Substitutions in a nanobody designed against a Streptomyces helix-turn-helix transcriptional regulator

Target, the Streptomyces regulator or one domain of it: MRTRPSPPPGLIYIGDTASGPGIASRLGITPGTVRKWRMKGRGPQTFKVGGRVVAREHAVAEYIAAQERA

Starting nanobody, numbered sequentially along the chain: QVQLVESGGGSVQAGGSLRLSCAASGSIDDILLMAWFRQAPGKGREGVAVILANGKEYDAVKGRFTISQDNAKNTLYLQMNSLKPEDTAMYYCAATKRPVSLERIFKAKYYKYWGQGTQVTVSS

Here is the predicted structure of the unmutated complex.
Amino acid sequence: MRTRPSPPPGLIYIGDTASGPGIASRLGITPGTVRKWRMKGRGPQTFKVGGRVVAREHAVAEYIAAQERA
Amino acid sequence: QVQLVESGGGSVQAGGSLRLSCAASGSIDDILLMAWFRQAPGKGREGVAVILANGKEYDAVKGRFTISQDNAKNTLYLQMNSLKPEDTAMYYCAATKRPVSLERIFKAKYYKYWGQGTQVTVSS
């Protein structure tokens, strides 16, 4: 098993890394579902850094908080 | 719409076991959390066990209750072992399509869909 490089500070990848859970794990879903949500415009804001999909940690937390209030 | 129907409740002596089932139907493909809650007379609903869409399981009655899921049958289970009289309660299956933070997954207010409940009675 090969670990992915750590993302830049304050950012997280779709999958888990040595620095912690990724977007999918924080949402309680799979990486495939994150990608499907991204294609449909659902989920936290994401963008690309170096060809990899990332989100800001706070954007994922804010998305979850907003869904809990809805 | 999501429909949840519990079964498997009953009376059992302390130390015994029961397995609860929850059949889910309707628009279930986008459910993110499923859970078992229980409510004793005069008390609020309390979370017992939760399973996430990625398969991770969390329990509040460690070592005695196990949540599991059969995706082929759209059925959620709660295996209850070493039952005690204080486990006597109405047990509810619940679900939500919204993400919930881990510190809140046992809170009833975050679950939109609920079954009718099944009674578990544990006698001394």
């Amino acid at each position: 098993m090969r670990t992915r490089p750590s993302p830049p500070p304050g950012l997280i990848y779709i999958g888990d890394t040595a620095s912690g859970p990724g977007i999918a794990s924080r949402l309680g879903i799979t990486p495939g579902t994150v990608r499907k949500w991204r294609m449909k415009g659902r989920g936290p804001q994401t963008f690309k850094v170096g060809g990899r999909v990332v989100a800001r940690e706070h954007a994922v937390a804010e998305y979850i908080a907003a869904q809990e209030r809805a | 719409q999501v429909q949840l129907v519990e079964s498997g409740g009953g009376s059992v002596q302390a130390g015994g076991s029961l397995r609860l089932s929850c059949a889910a139907s309707g628009s279930i493909d986008d459910i993110l959390l499923m859970a078992w809650f229980r409510q004793a007379p005069g008390k609020g609903r309390e979370g017992v066990a939760v399973i996430l869409a990625n398969g991770k399981e969390y329990d509040a009655v460690k070592g005695r209750f196990t949540i599991s899921q059969d995706n082929a049958k759209n059925t959620l289970y709660l295996q209850m072992n070493s039952l005690k009289p204080e486990d006597t309660a109405m047990y509810y299956c619940a679900a939500t399509k919204r993400p919930v933070s881990l510190e809140r997954i046992f809170k009833a207010k975050y679950y939109k869909y609920w079954g009718q409940g099944t009674q578990v009675t544990v006698s001394s």

All structures and effects on binding described here were computed predictions, and none was measured.

The first mutant combined A53D in CDR2 with K97P in CDR3 and was predicted to be deleterious. A53 had formed a backbone-to-backbone hydrogen bond with target G28, while K97 only grazed target R42. The mutant could not be placed reliably on the target, and the effects of the two substitutions could not be separated. The starting design remained the parent sequence.

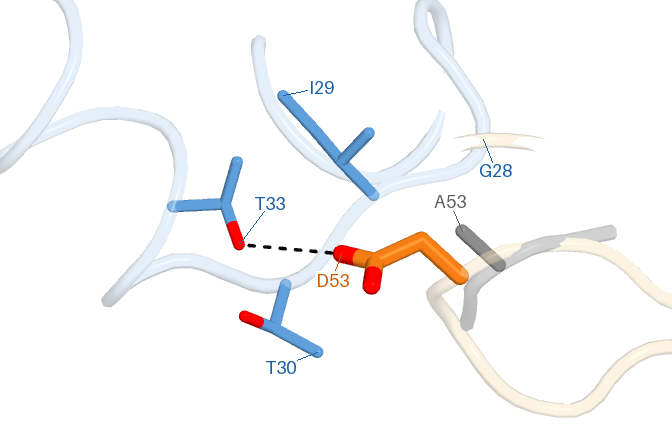
A53D near target G28, I29 and T30, with the old side chain in gray, the new one in orange and target residues in blue. Throughout, dashed lines are the polar contacts of just the one model drawn; the text follows the consensus of the predictions, so the two can differ.

N54R, in CDR2, was computed to be unfavorable and was discarded. N54 had packed against target G28 and I29 and hydrogen bonded to G28 through its backbone. Arginine left no dependable binding mode, perhaps because its long, charged side chain fitted poorly so close to this target loop.

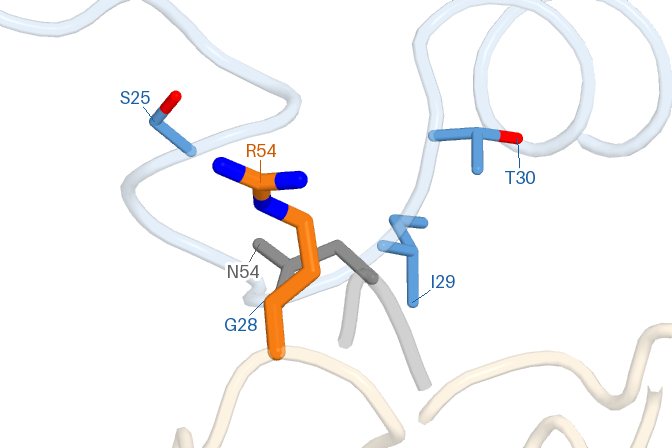
N54R with target S25, G28, I29 and T30.

The CDR3 substitution S101F was predicted to be beneficial. Serine had only hydrogen bonded to target E68, whereas phenylalanine packed against A61, I64, A65 and E68, and binder P99 gained a contact with I64. The ring probably covered a largely nonpolar face of the target helix that serine had left exposed. This mutant became the parent sequence.

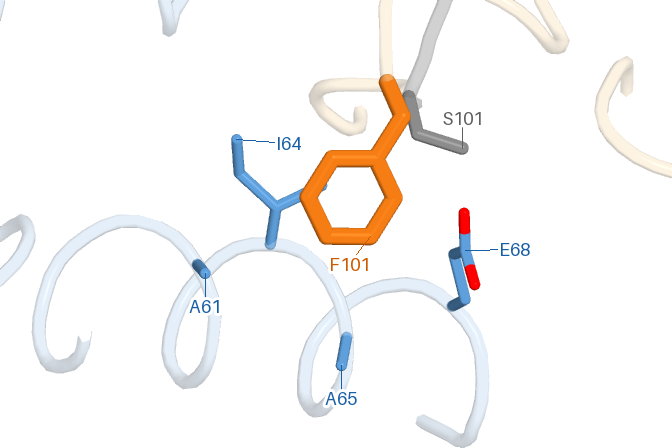
S101F with target A61, I64, A65 and E68.

Pairing L32F in CDR1 with F101Y was computed to be strongly unfavorable, and neither was kept. L32 had rested against target W37 and F101 against the helical face, but the mutant's position was uncertain. Either the added bulk at 32 or the added hydroxyl at 101 could have been responsible.

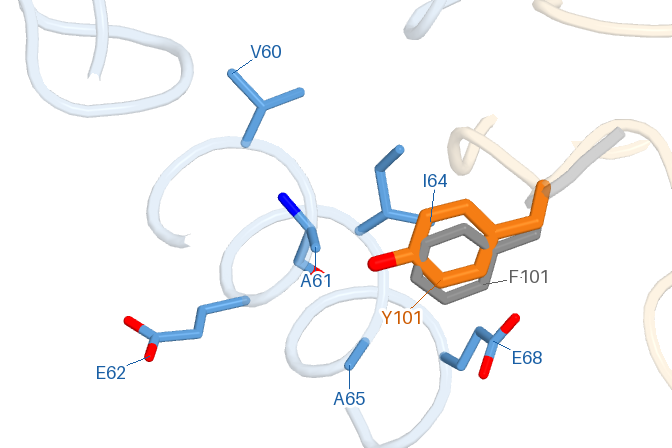
F101Y, laid onto the earlier design's pose, with target A61, I64, A65 and E68.

For L52V in CDR2, the predicted effect was highly deleterious. L52 had packed on target G28, and with valine no reliable complex emerged. Glycine has no side chain to meet a partner halfway, so the longer reach of leucine may have been needed. L52 was retained.

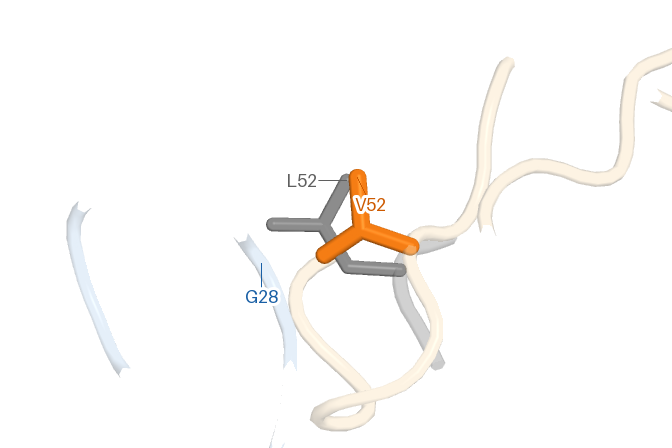
L52V with target G28.

P99A, in CDR3, was computed to be favorable and entered the parent sequence. Proline had packed against target L27, Y63, I64 and Q67, of which alanine kept only I64 and Q67. The smaller footprint did not explain the gain, although removing the proline ring may have let the loop settle more comfortably.

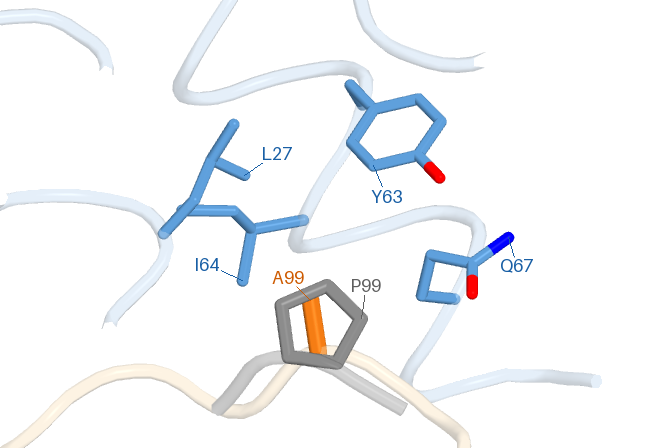
P99A with target L27, Y63, I64 and Q67.

The CDR1 mutant D30F was predicted to be deleterious and was set aside. Aspartate had made only marginal contact with target R42, while phenylalanine packed against it. The new contact possibly failed to make up for removing a negative charge near that arginine.

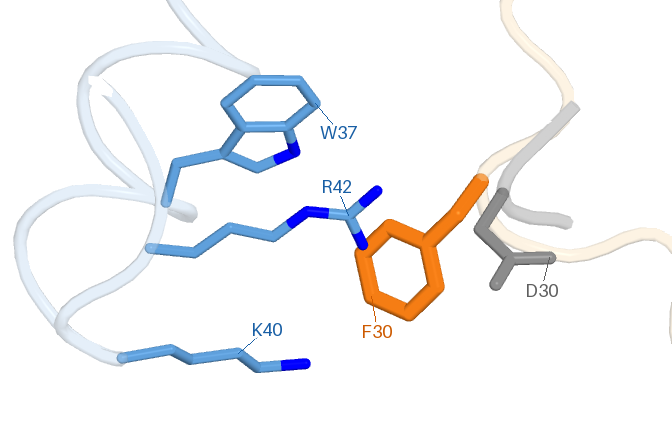
D30F with target W37, K40 and R42.

L32P was computed to be very unfavorable, so the parent sequence stood. The packing of leucine on target W37 gave way to a poorly defined complex. Proline both shortens the side chain and restricts the backbone, and either could have disturbed the fit of CDR1.

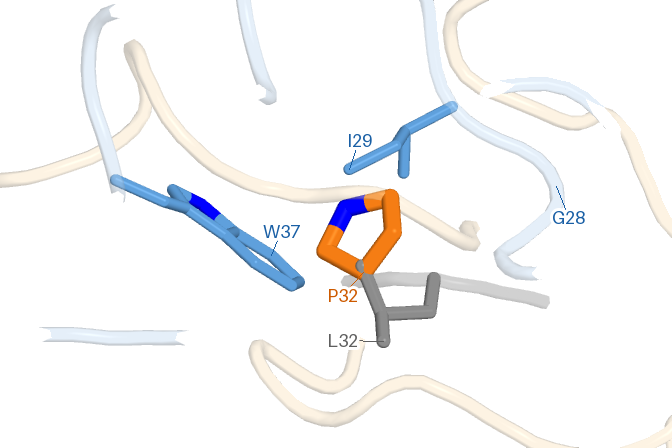
L32P with target G28, I29 and W37.

F101V was predicted to be strongly deleterious and was not kept. F101 had covered target A61, I64, A65 and E68 and formed a backbone hydrogen bond to E68, whereas the valine mutant had no trustworthy placement. A short side chain branched next to the backbone was probably a poor substitute for the broad ring.

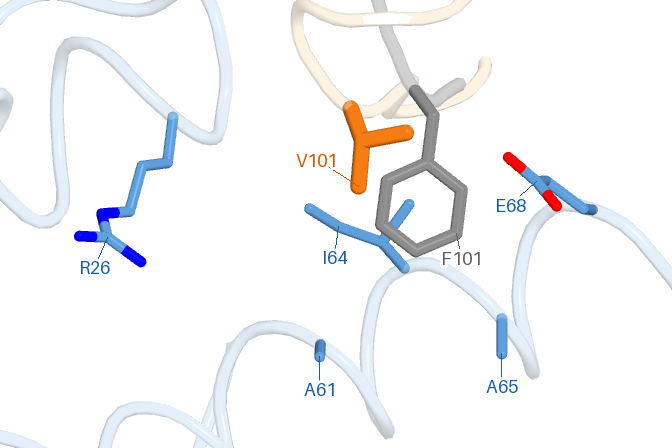
F101V with target A61, I64, A65 and E68.

In CDR3, R104P was computed to be highly unfavorable. Arginine had formed a salt bridge with target E68, and the mutant lacked a convincing binding mode. Loss of the charge pair was a likely cause, though proline might also have distorted the loop. R104 stayed.

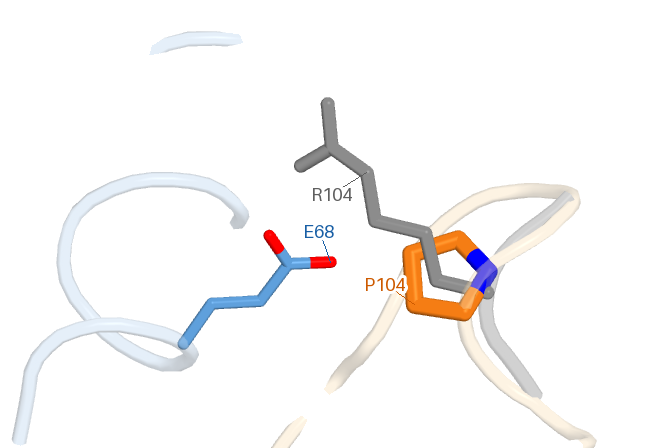
R104P, laid onto the earlier design's pose, with target E68.

A53S was predicted to be deleterious and was dropped. Serine preserved the backbone hydrogen bond with target G28 and added another bond to the backbone of that residue, so the contacts did not account for the result. The cost of stripping water from the hydroxyl may have outweighed the new bond.

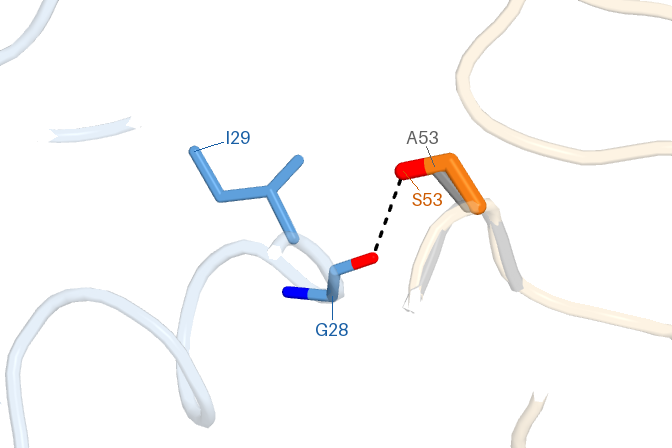
A53S with target G28 and I29.

The effect of R98W, in CDR3, was computed to be strongly unfavorable, and arginine was retained. R98 had packed on target Q67 and E68 and hydrogen bonded to the backbone of E68 and A70. With tryptophan the complex could not be modelled with confidence. A rigid indole with a single hydrogen bond donor presumably could not serve several backbone oxygens at the end of the helix.

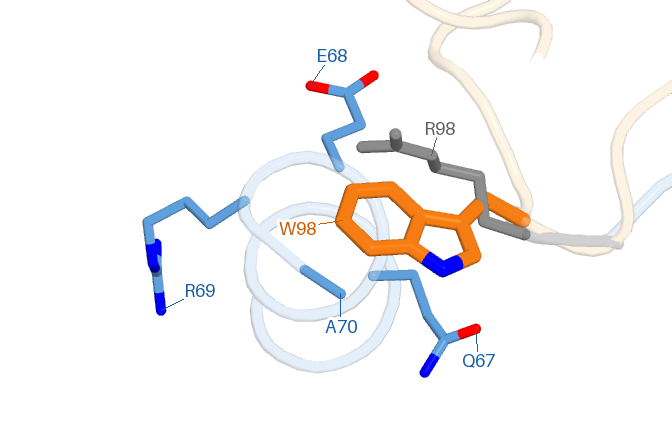
R98W, laid onto the earlier design's pose, with target Q67, E68, R69 and A70.

F106L, also in CDR3, was predicted to be beneficial and was carried into the parent sequence. Neither residue touched the target consistently, so any benefit was probably indirect, perhaps through the packing of the loop itself.

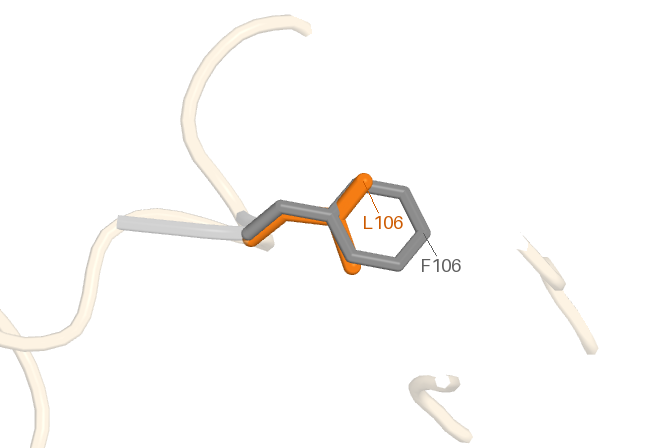
F106L, with no target residue close enough to be drawn.

L32I was computed to be unfavorable and was not adopted. Isoleucine kept the contact with target W37 and added one with I29, while binder D30 gained a salt bridge to target R42. These gains left the outcome unexplained, although branching next to the backbone may have suited CDR1 less well than the shape of leucine.

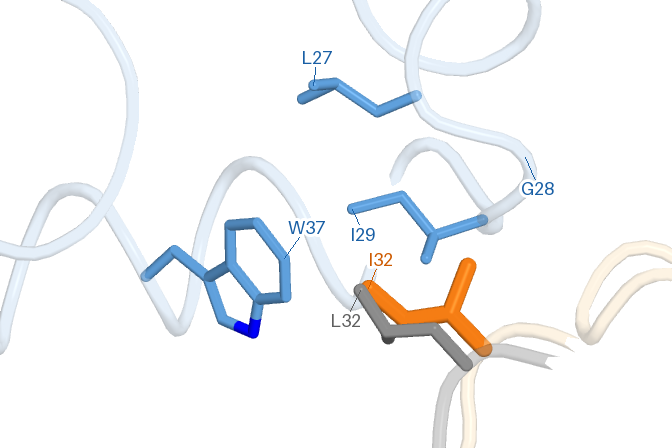
L32I with target L27, G28, I29 and W37.

Together, L33A in CDR1 and T96R in CDR3 were predicted to be beneficial, and this mutant became the parent sequence. Neither position had a persistent target contact before or after. Elsewhere, binder N54 gained packing on target T30, R98 a hydrogen bond to the backbone of target Q67, and A99 a bond from its own backbone to Q67. This suggested a reseating of the loops, which could not be credited to either substitution alone.

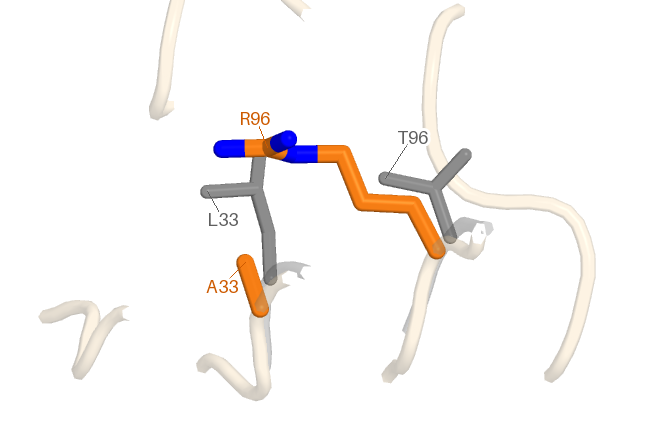
L33A and T96R, with no target residue close enough to be drawn.

F101D was computed to be unfavorable and was discarded. Aspartate kept the backbone hydrogen bond to target E68 but lost all the packing of the ring, and binder R98 lost its bond to the backbone of target Q67. A carboxylate was probably ill suited to a nonpolar patch bordered by a glutamate.

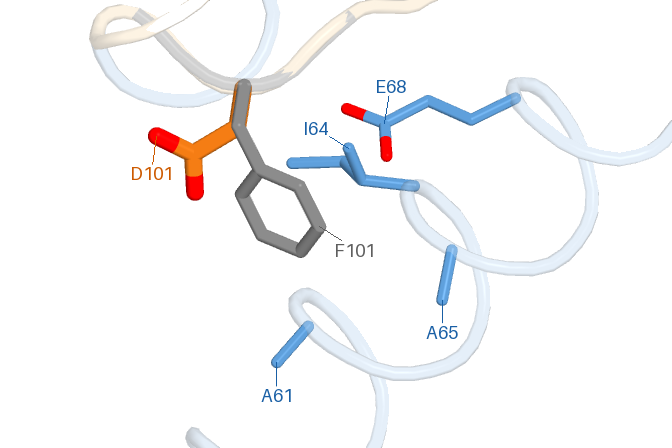
F101D with target A61, I64, A65 and E68.

For F101I the prediction was deleterious, and phenylalanine was kept. Isoleucine still packed on target I64 and E68 and held the backbone bond to E68, but it did not reach A61 or A65. The contact of binder N54 with target T30 and the bond from R98 to the Q67 backbone also disappeared. Hydrophobicity without the span of the ring appeared insufficient.

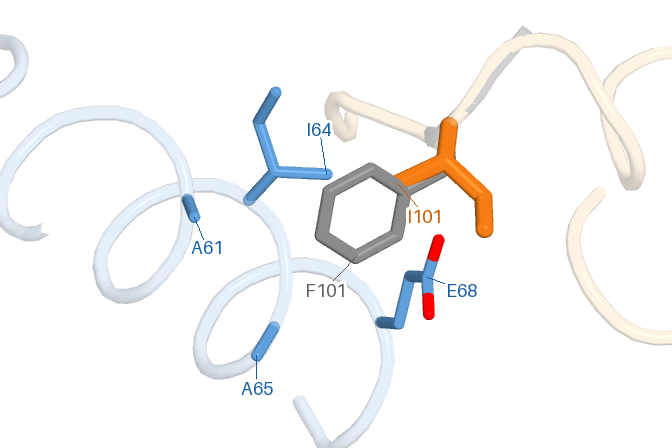
F101I with target A61, I64, A65 and E68.

V100L, in CDR3, was computed to be unfavorable and left the parent sequence unchanged. Valine had only brushed target I64 and E68. Leucine packed on E68, and binder R98 and R104 gained packing on target A70 and E68, respectively. However, R98 lost its hydrogen bonds to the backbone of Q67 and E68, and A99 lost its bond to Q67. The larger side chain seemed to shift the loop, trading these bonds for less valuable packing.

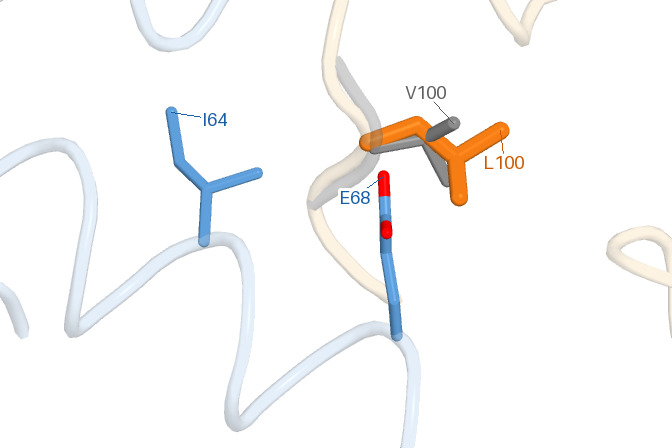
V100L with target I64 and E68.

The best design carried L33A, T96R, P99A, S101F and F106L. It was predicted to be far more favorable than the starting nanobody, with a confidently modelled interface.

Final nanobody: QVQLVESGGGSVQAGGSLRLSCAASGSIDDILAMAWFRQAPGKGREGVAVILANGKEYDAVKGRFTISQDNAKNTLYLQMNSLKPEDTAMYYCAARKRAVFLERILKAKYYKYWGQGTQVTVSS

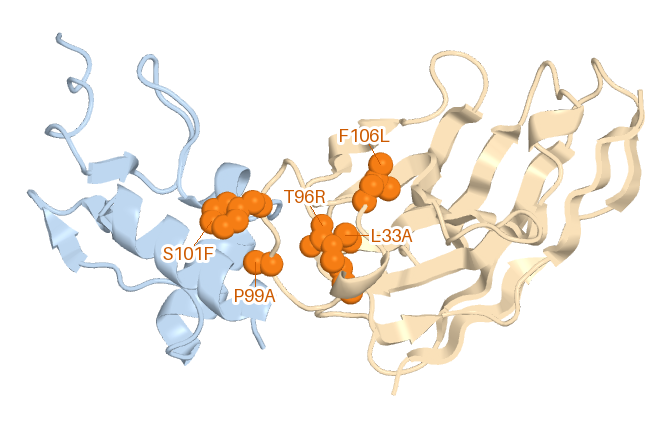
The final complex, with the target in pale blue, the binder in pale orange and the side chains that differ from the start as orange spheres.

Overall, the predictions favored a binder that held both the target helix from A61 to E68 and the loop from G28 to T30. On the helix, they favored phenylalanine at binder position 101 to cover the nonpolar face, arginine at 98 to bond to the backbone of Q67, E68 and A70, and arginine at 104 to pair with E68, against which binder Y110 also packed. Between 98 and 101, alanine was preferred to proline at 99 and valine to leucine at 100. On the loop, binder L52, A53 and N54 supplied close packing and backbone hydrogen bonds around G28, with L32 resting on nearby target W37. Away from the interface, leucine at 106 and the pair A33 and R96 were favored.

The predictions argued against smaller or charged residues at binder position 101, proline at 32 or 104, aromatic residues at 30 or 98, arginine at 54, serine at 53, and exchanging leucine for isoleucine at 32 or valine at 52. Extra contacts alone were a poor guide, since several mutants that gained them were computed to be unfavorable.